Substitutions in a minibinder against a YdeI/OmpD-associated protein

Target sequence: MKPTKIRFKALLQRFGSKGEKTGWTYFEVSAAEAQQLNPGVKKSFRVKGKIDATPIKMIALIPMGQGNFIMPVKADLRKLLEKKHGMHVDVELQIDKEEFKLDSDFLSCLEEDPAAKKVFYAMPASHHKYYSKWISEAKTEKTKADRIARCLNGFVKGYTFAEILKNRL

Starting binder sequence: MKVDKYLELYEELREDIQNDDDDDDDDDGEDIFYIFLYYIGQHLSDDEFAEFFSAIRRIAEAQ

The target is a bacteriocin-protection, YdeI or OmpD-associated protein from an unclassified Bacteroidota, possibly a single domain of it. The site spans strands bearing F15, W24 and I62, helices bearing Y130, F161 and L165, and lysine-rich loops. The binder has 63 residues and three helices.

None of these binders has been made or assayed, so all structures and binding effects are computed. Each design makes one substitution in the binder and is compared with the incumbent, the best design so far.

Problem. What does A50H, in helix 3, do to the starting binder?

Solution. Predicted binding is improved. Alanine rests against target G65, whereas the larger histidine reaches target Q66, a polar neighbor that plausibly suits it. Hydrogen bonds also shift elsewhere, so the gain may not be purely local. A50H is carried forward.

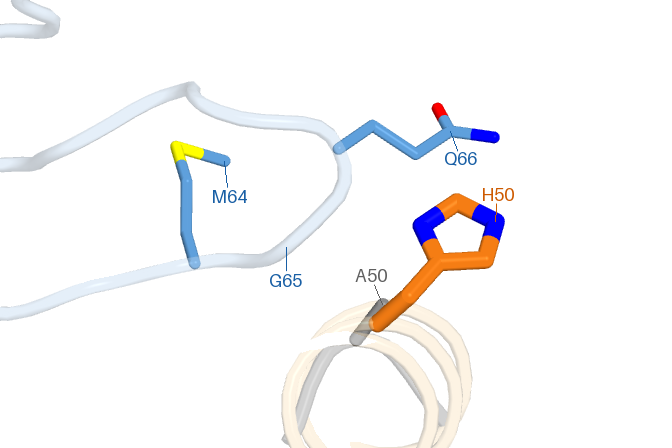
A50H beside target M64, G65 and Q66, with the old side chain gray, the new one orange and target residues blue. Here and below, any dashes link polar atoms that lie close in one sampled model; the text follows the consensus of the predictions, so the two can differ.

Problem. How does F53W, also in helix 3, compare?

Solution. The modelled interface improves. Phenylalanine lies against target W24, M64 and I70; tryptophan keeps these partners and adds target F15. Its broader ring probably covers this hydrophobic patch more fully. F53W joins A50H in the incumbent.

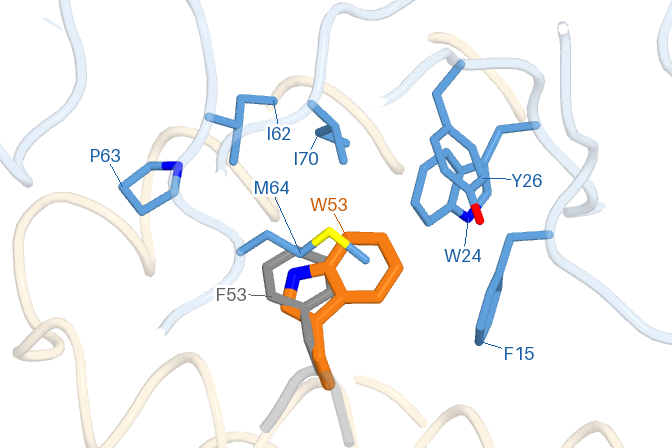
F53W with target F15, W24, M64 and I70.

Problem. What follows from D21T, in the loop after helix 1?

Solution. Predicted binding is essentially unchanged. Aspartate has no lasting contact with the target, and threonine only grazes target K21, so this charge appears to contribute little. The incumbent stays.

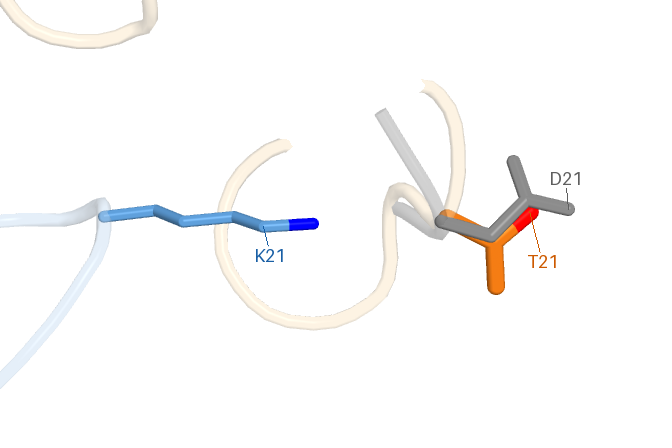
D21T near target K21.

Problem. What is the effect of F33L in helix 2?

Solution. The calculation shows no clear preference. Phenylalanine meets target W24 in the incumbent, and leucine meets both W24 and T22. An aliphatic side chain seems to serve as well as a ring here, and F33L is not adopted.

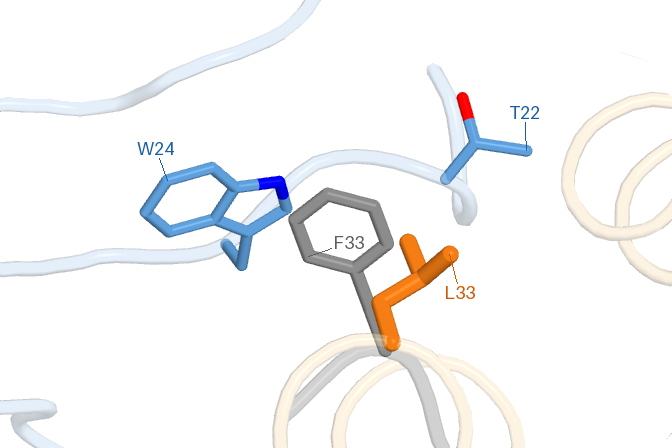
F33L with target T22 and W24.

Problem. How does helix 2 respond to F36Y?

Solution. The modelled interface is about as good as before. Phenylalanine sits against target L165, while tyrosine only brushes L165 and A162. Looser contact carries no evident cost, suggesting a secondary position. The incumbent keeps F36.

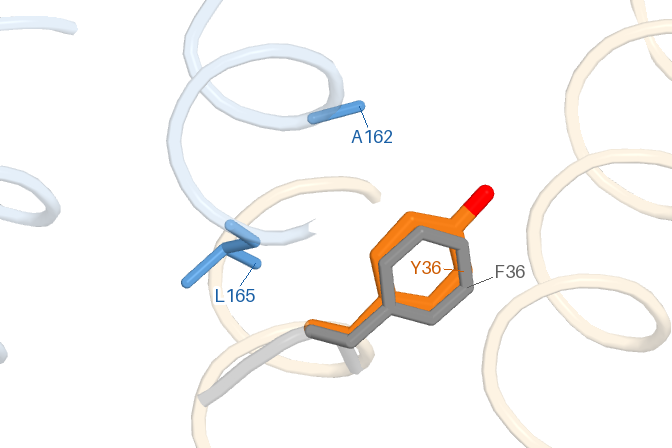
F36Y with target A162 and L165.

Problem. What happens with Y38Q, further along helix 2?

Solution. It is strongly disfavored by the calculation. Tyrosine lies among target A60, K129, Y130 and K133. Glutamine retains A60 and Y130 and picks up target I62, but loses both lysines. A broad ring probably fits against their long hydrocarbon stems better than a slim amide does. Y38 stays.

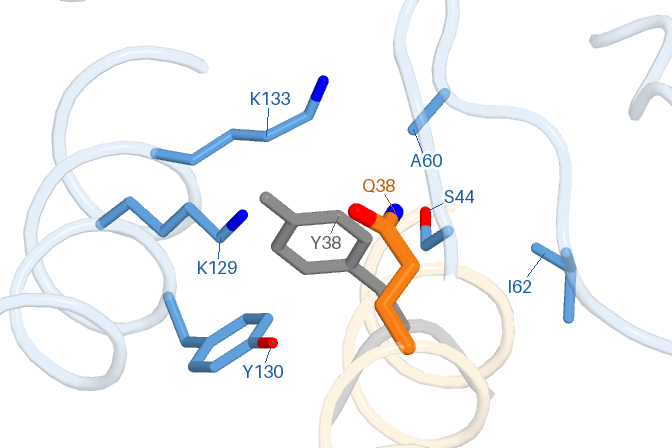
Y38Q with target A60, I62, K129, Y130 and K133.

Problem. What does D22E do in the loop between helices 1 and 2?

Solution. Predicted binding stays about level. Neither acid makes a steady contact with the target, so lengthening the side chain while keeping its charge has little to act on. The substitution is not kept.

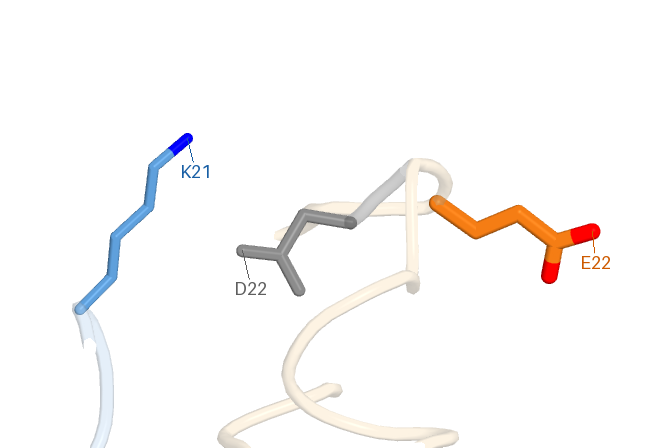
D22E near target K21.

Problem. How does H43W, at the end of helix 2, fare?

Solution. The modelled interface deteriorates sharply. Histidine lies against target H127 and forms a hydrogen bond with target Y130. Tryptophan keeps the H127 contact but loses that bond, possibly because its bulkier ring cannot place a nitrogen in the same spot. The incumbent retains H43.

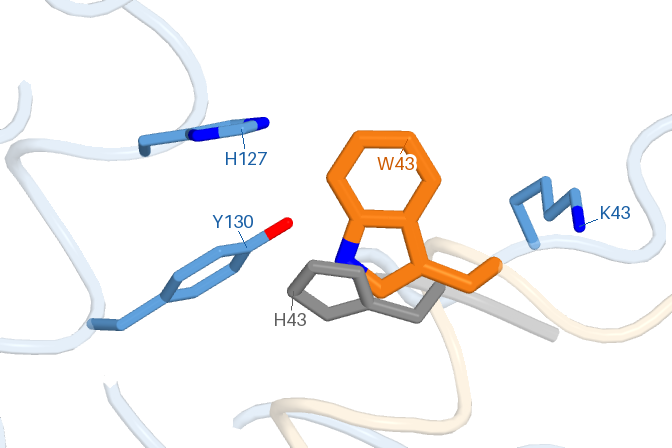
H43W with target K43, H127 and Y130.

Problem. What comes of R57K in helix 3?

Solution. Predicted binding is much the same. Arginine rests on target F15 and forms a salt bridge with target E28. Lysine keeps the positive charge but loses the bridge and scarcely reaches F15, suggesting that neither contact is decisive. R57 remains.

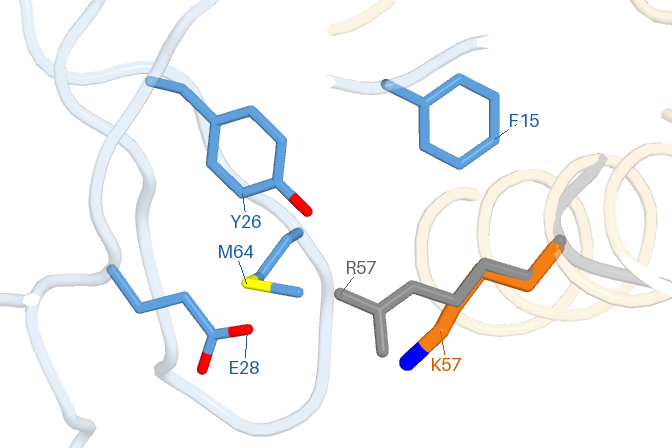
R57K with target F15, Y26 and E28.

Problem. What does W53E do in helix 3?

Solution. The calculation disfavors it heavily. Tryptophan covers target F15, W24, M64 and I70, but with glutamate no reliable binding arrangement emerges, so new contacts cannot be described. Replacing a large ring with a charge on a hydrophobic patch is the likely cause. W53 is retained.

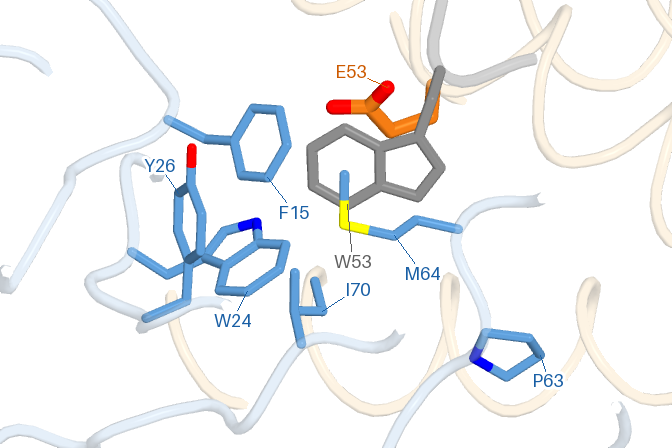
W53E with target F15, W24, M64 and I70.

Problem. How does L13Y in helix 1 compare with the incumbent?

Solution. Predicted binding is greatly reduced. Leucine only skims target K166, and tyrosine has no steady target contact, which hardly explains so large a loss. Binder I35 also parts from target L165, so the bulkier ring may disturb how the binder's helices sit. L13 stays.

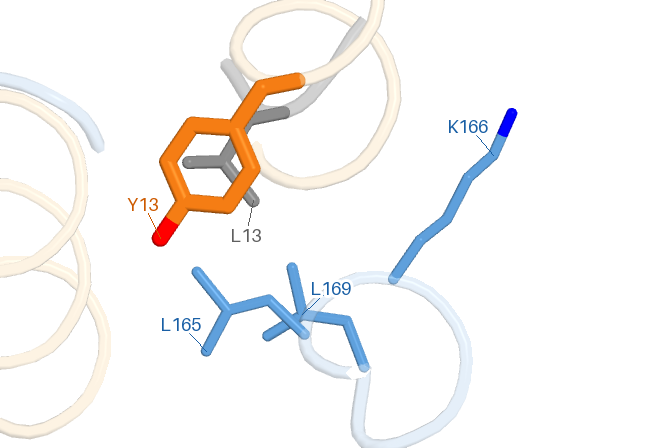
L13Y near target L165, K166 and L169.

Problem. What is the result of Y39F in helix 2?

Solution. The modelled interface deteriorates markedly. Tyrosine contacts target Y130, F161 and A162; phenylalanine keeps the aromatic partners but loses A162. Binder Y38 also loses target K129. The missing hydroxyl may help seat the ring, but no hydrogen bond from it is seen, and the size of the effect is not fully explained. Y39 is kept.

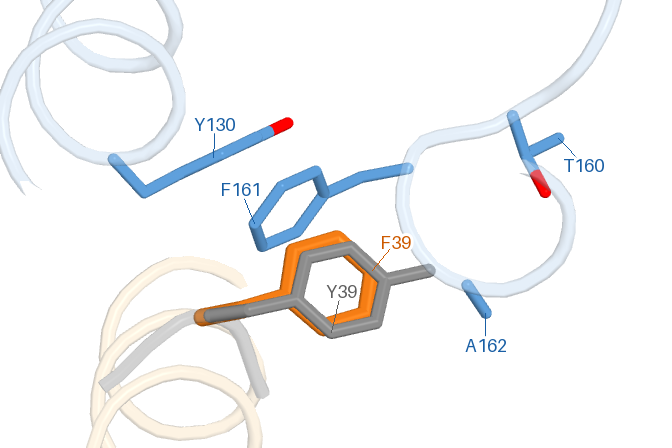
Y39F with target Y130, F161 and A162.

Problem. What does G41D, late in helix 2, bring?

Solution. Predicted binding is reduced. Glycine's backbone forms a hydrogen bond with target K43. Aspartate preserves it, bonds to the backbone of target S44, and contacts S44 and P63. However, binder F36 loses target L165, and binder D46 loses its bond to the backbone of target G67. Accommodating a side chain may displace the binder enough to outweigh the additions. G41 stays.

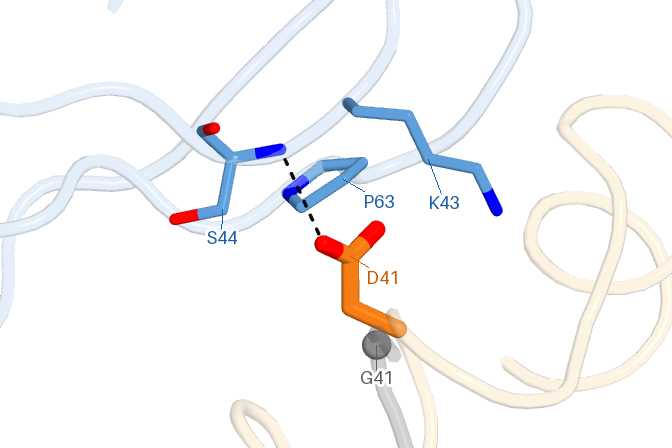
G41D with target K43, S44 and P63.

Problem. How does Y34E in helix 2 turn out?

Solution. It is disfavored by the calculation. Tyrosine lies against target W24, P72 and K74 and forms a hydrogen bond with the backbone of target T25. Glutamate keeps P72 and makes salt bridges with target K74 and K133, but gives up W24 and T25 and approaches the like charge of target E137. The bridges apparently cannot repay those costs, and the incumbent stands.

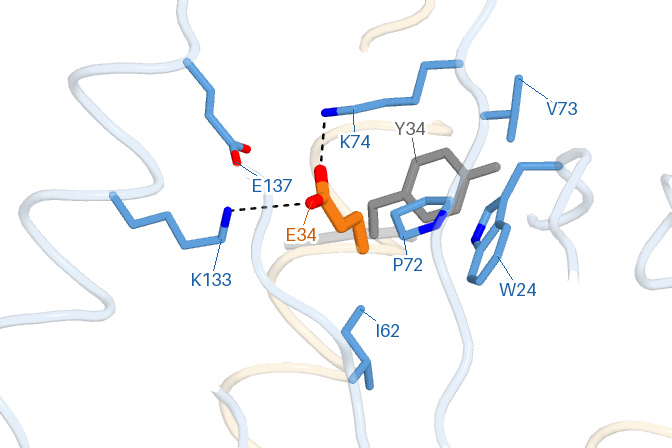
Y34E with target W24, P72, K74, K133 and E137.

Problem. What happens at the end of helix 2 with H43D?

Solution. Predicted binding falls steeply. Histidine's contact with target H127 and its hydrogen bond to target Y130 both disappear, and aspartate merely grazes target K43. Tryptophan loses the same bond, which suggests that histidine's size and bonding geometry matter together. H43 remains.

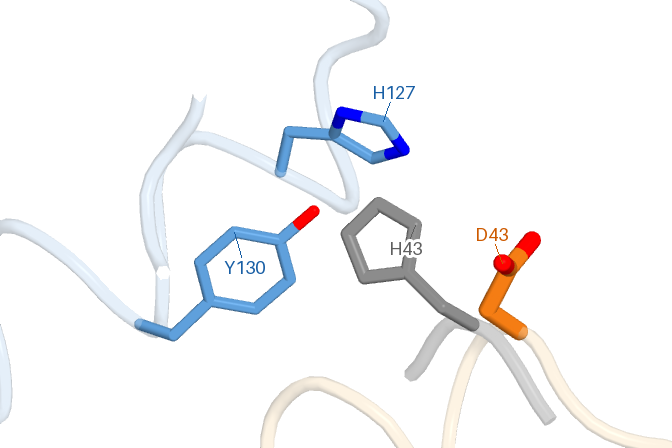
H43D with target H127 and Y130.

Problem. What is the effect of Y38E in helix 2?

Solution. The modelled interface deteriorates severely. Glutamate keeps tyrosine's contacts with target A60 and Y130, but loses target K129 and trades packing on target K133 for a salt bridge. Since neutral glutamine also fares poorly, the missing ring is a likelier cause than the added charge. The incumbent keeps Y38.

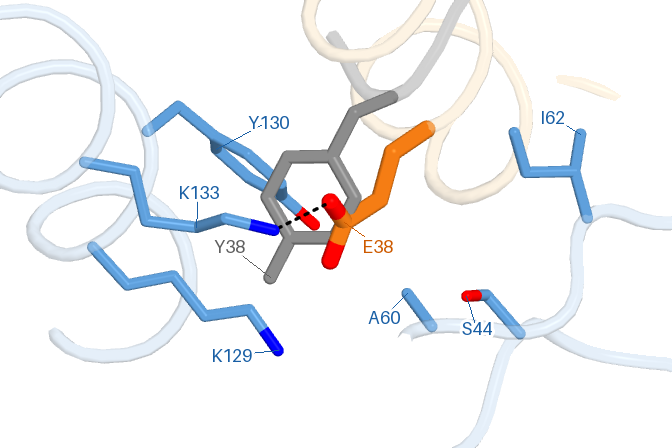
Y38E with target A60, K129, Y130 and K133.

Problem. How does Y39D, in the same helix, compare?

Solution. It is strongly disfavored by the calculation. Tyrosine nestles against target Y130, F161 and A162, whereas aspartate yields no dependable model of the complex. A short, charged side chain is ill suited to these largely nonpolar neighbors. Taken with Y39F, this suggests that both ring and hydroxyl count. Y39 stays.

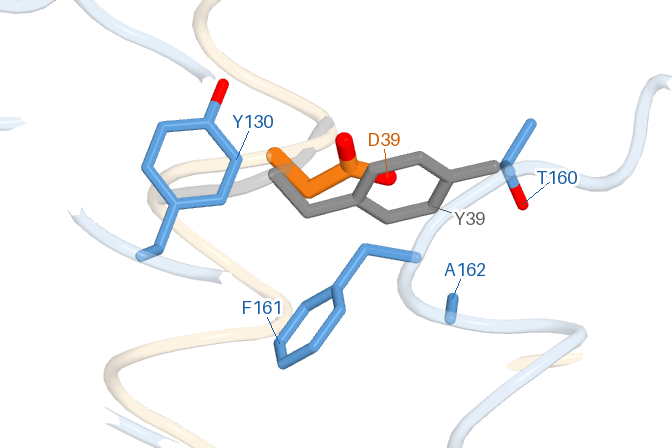
Y39D with target Y130, F161 and A162.

Problem. What does F49M do in helix 3?

Solution. Predicted binding is improved. Phenylalanine and methionine both rest against target P63, so the local contacts do not explain the gain, though a flexible chain may settle more easily than a rigid ring. Elsewhere, binder E30 gains a hydrogen bond to the backbone of target A75, while binder D27 loses its salt bridge with target R147. F49M is carried forward.

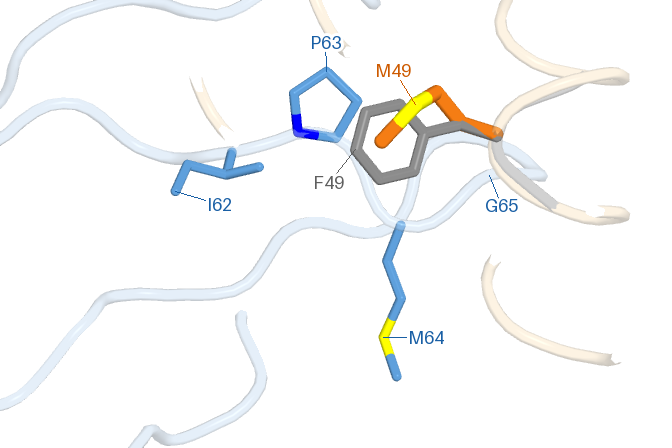
F49M with target I62, P63, M64 and G65.

The best design combines A50H, F53W and F49M. Its predicted binding is far better than that of the starting binder, and its interface is modelled with confidence.

Final binder sequence: MKVDKYLELYEELREDIQNDDDDDDDDDGEDIFYIFLYYIGQHLSDDEMHEFWSAIRRIAEAQ

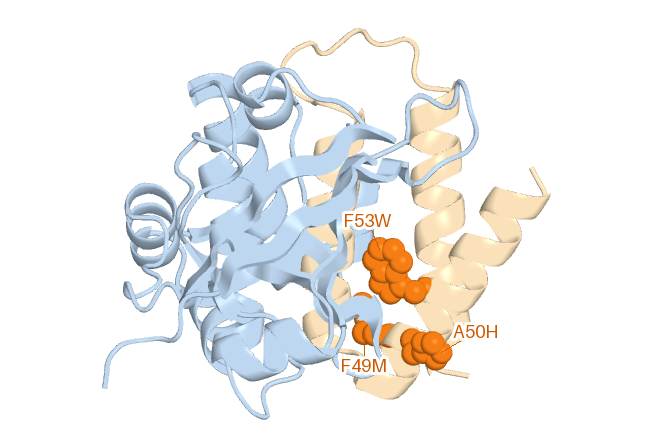
The whole final complex, with the target pale blue, the binder pale orange and the side chains that differ from the start as orange spheres.

What does this target want from a binder? The predictions favor an interface carried by the rings of helix 2. Binder Y34 lies against target W24 and P72, binder Y38 against target Y130 and the neighboring lysines, and binder Y39 against target Y130, F161 and A162. Tyrosine is preferred to every alternative tried at these positions. Position 43 favors histidine, which bonds to target Y130, while position 41 favors glycine over aspartate and position 13 leucine over tyrosine.

In helix 3, the predictions favor a large aromatic side chain at 53, with tryptophan on target W24, M64 and I70. They also favor flexible, nonpolar methionine at 49 beside target P63, and histidine at 50 beside target G65 and Q66. Binder positions 21, 22, 33, 36 and 57 tolerate the modest changes tried, without a predicted gain.

The main thing to avoid is trading an interface ring for an acid. Although the site is rich in lysines, acids at binder positions 34, 38, 39, 43 and 53 all reduce predicted binding, even where new salt bridges form.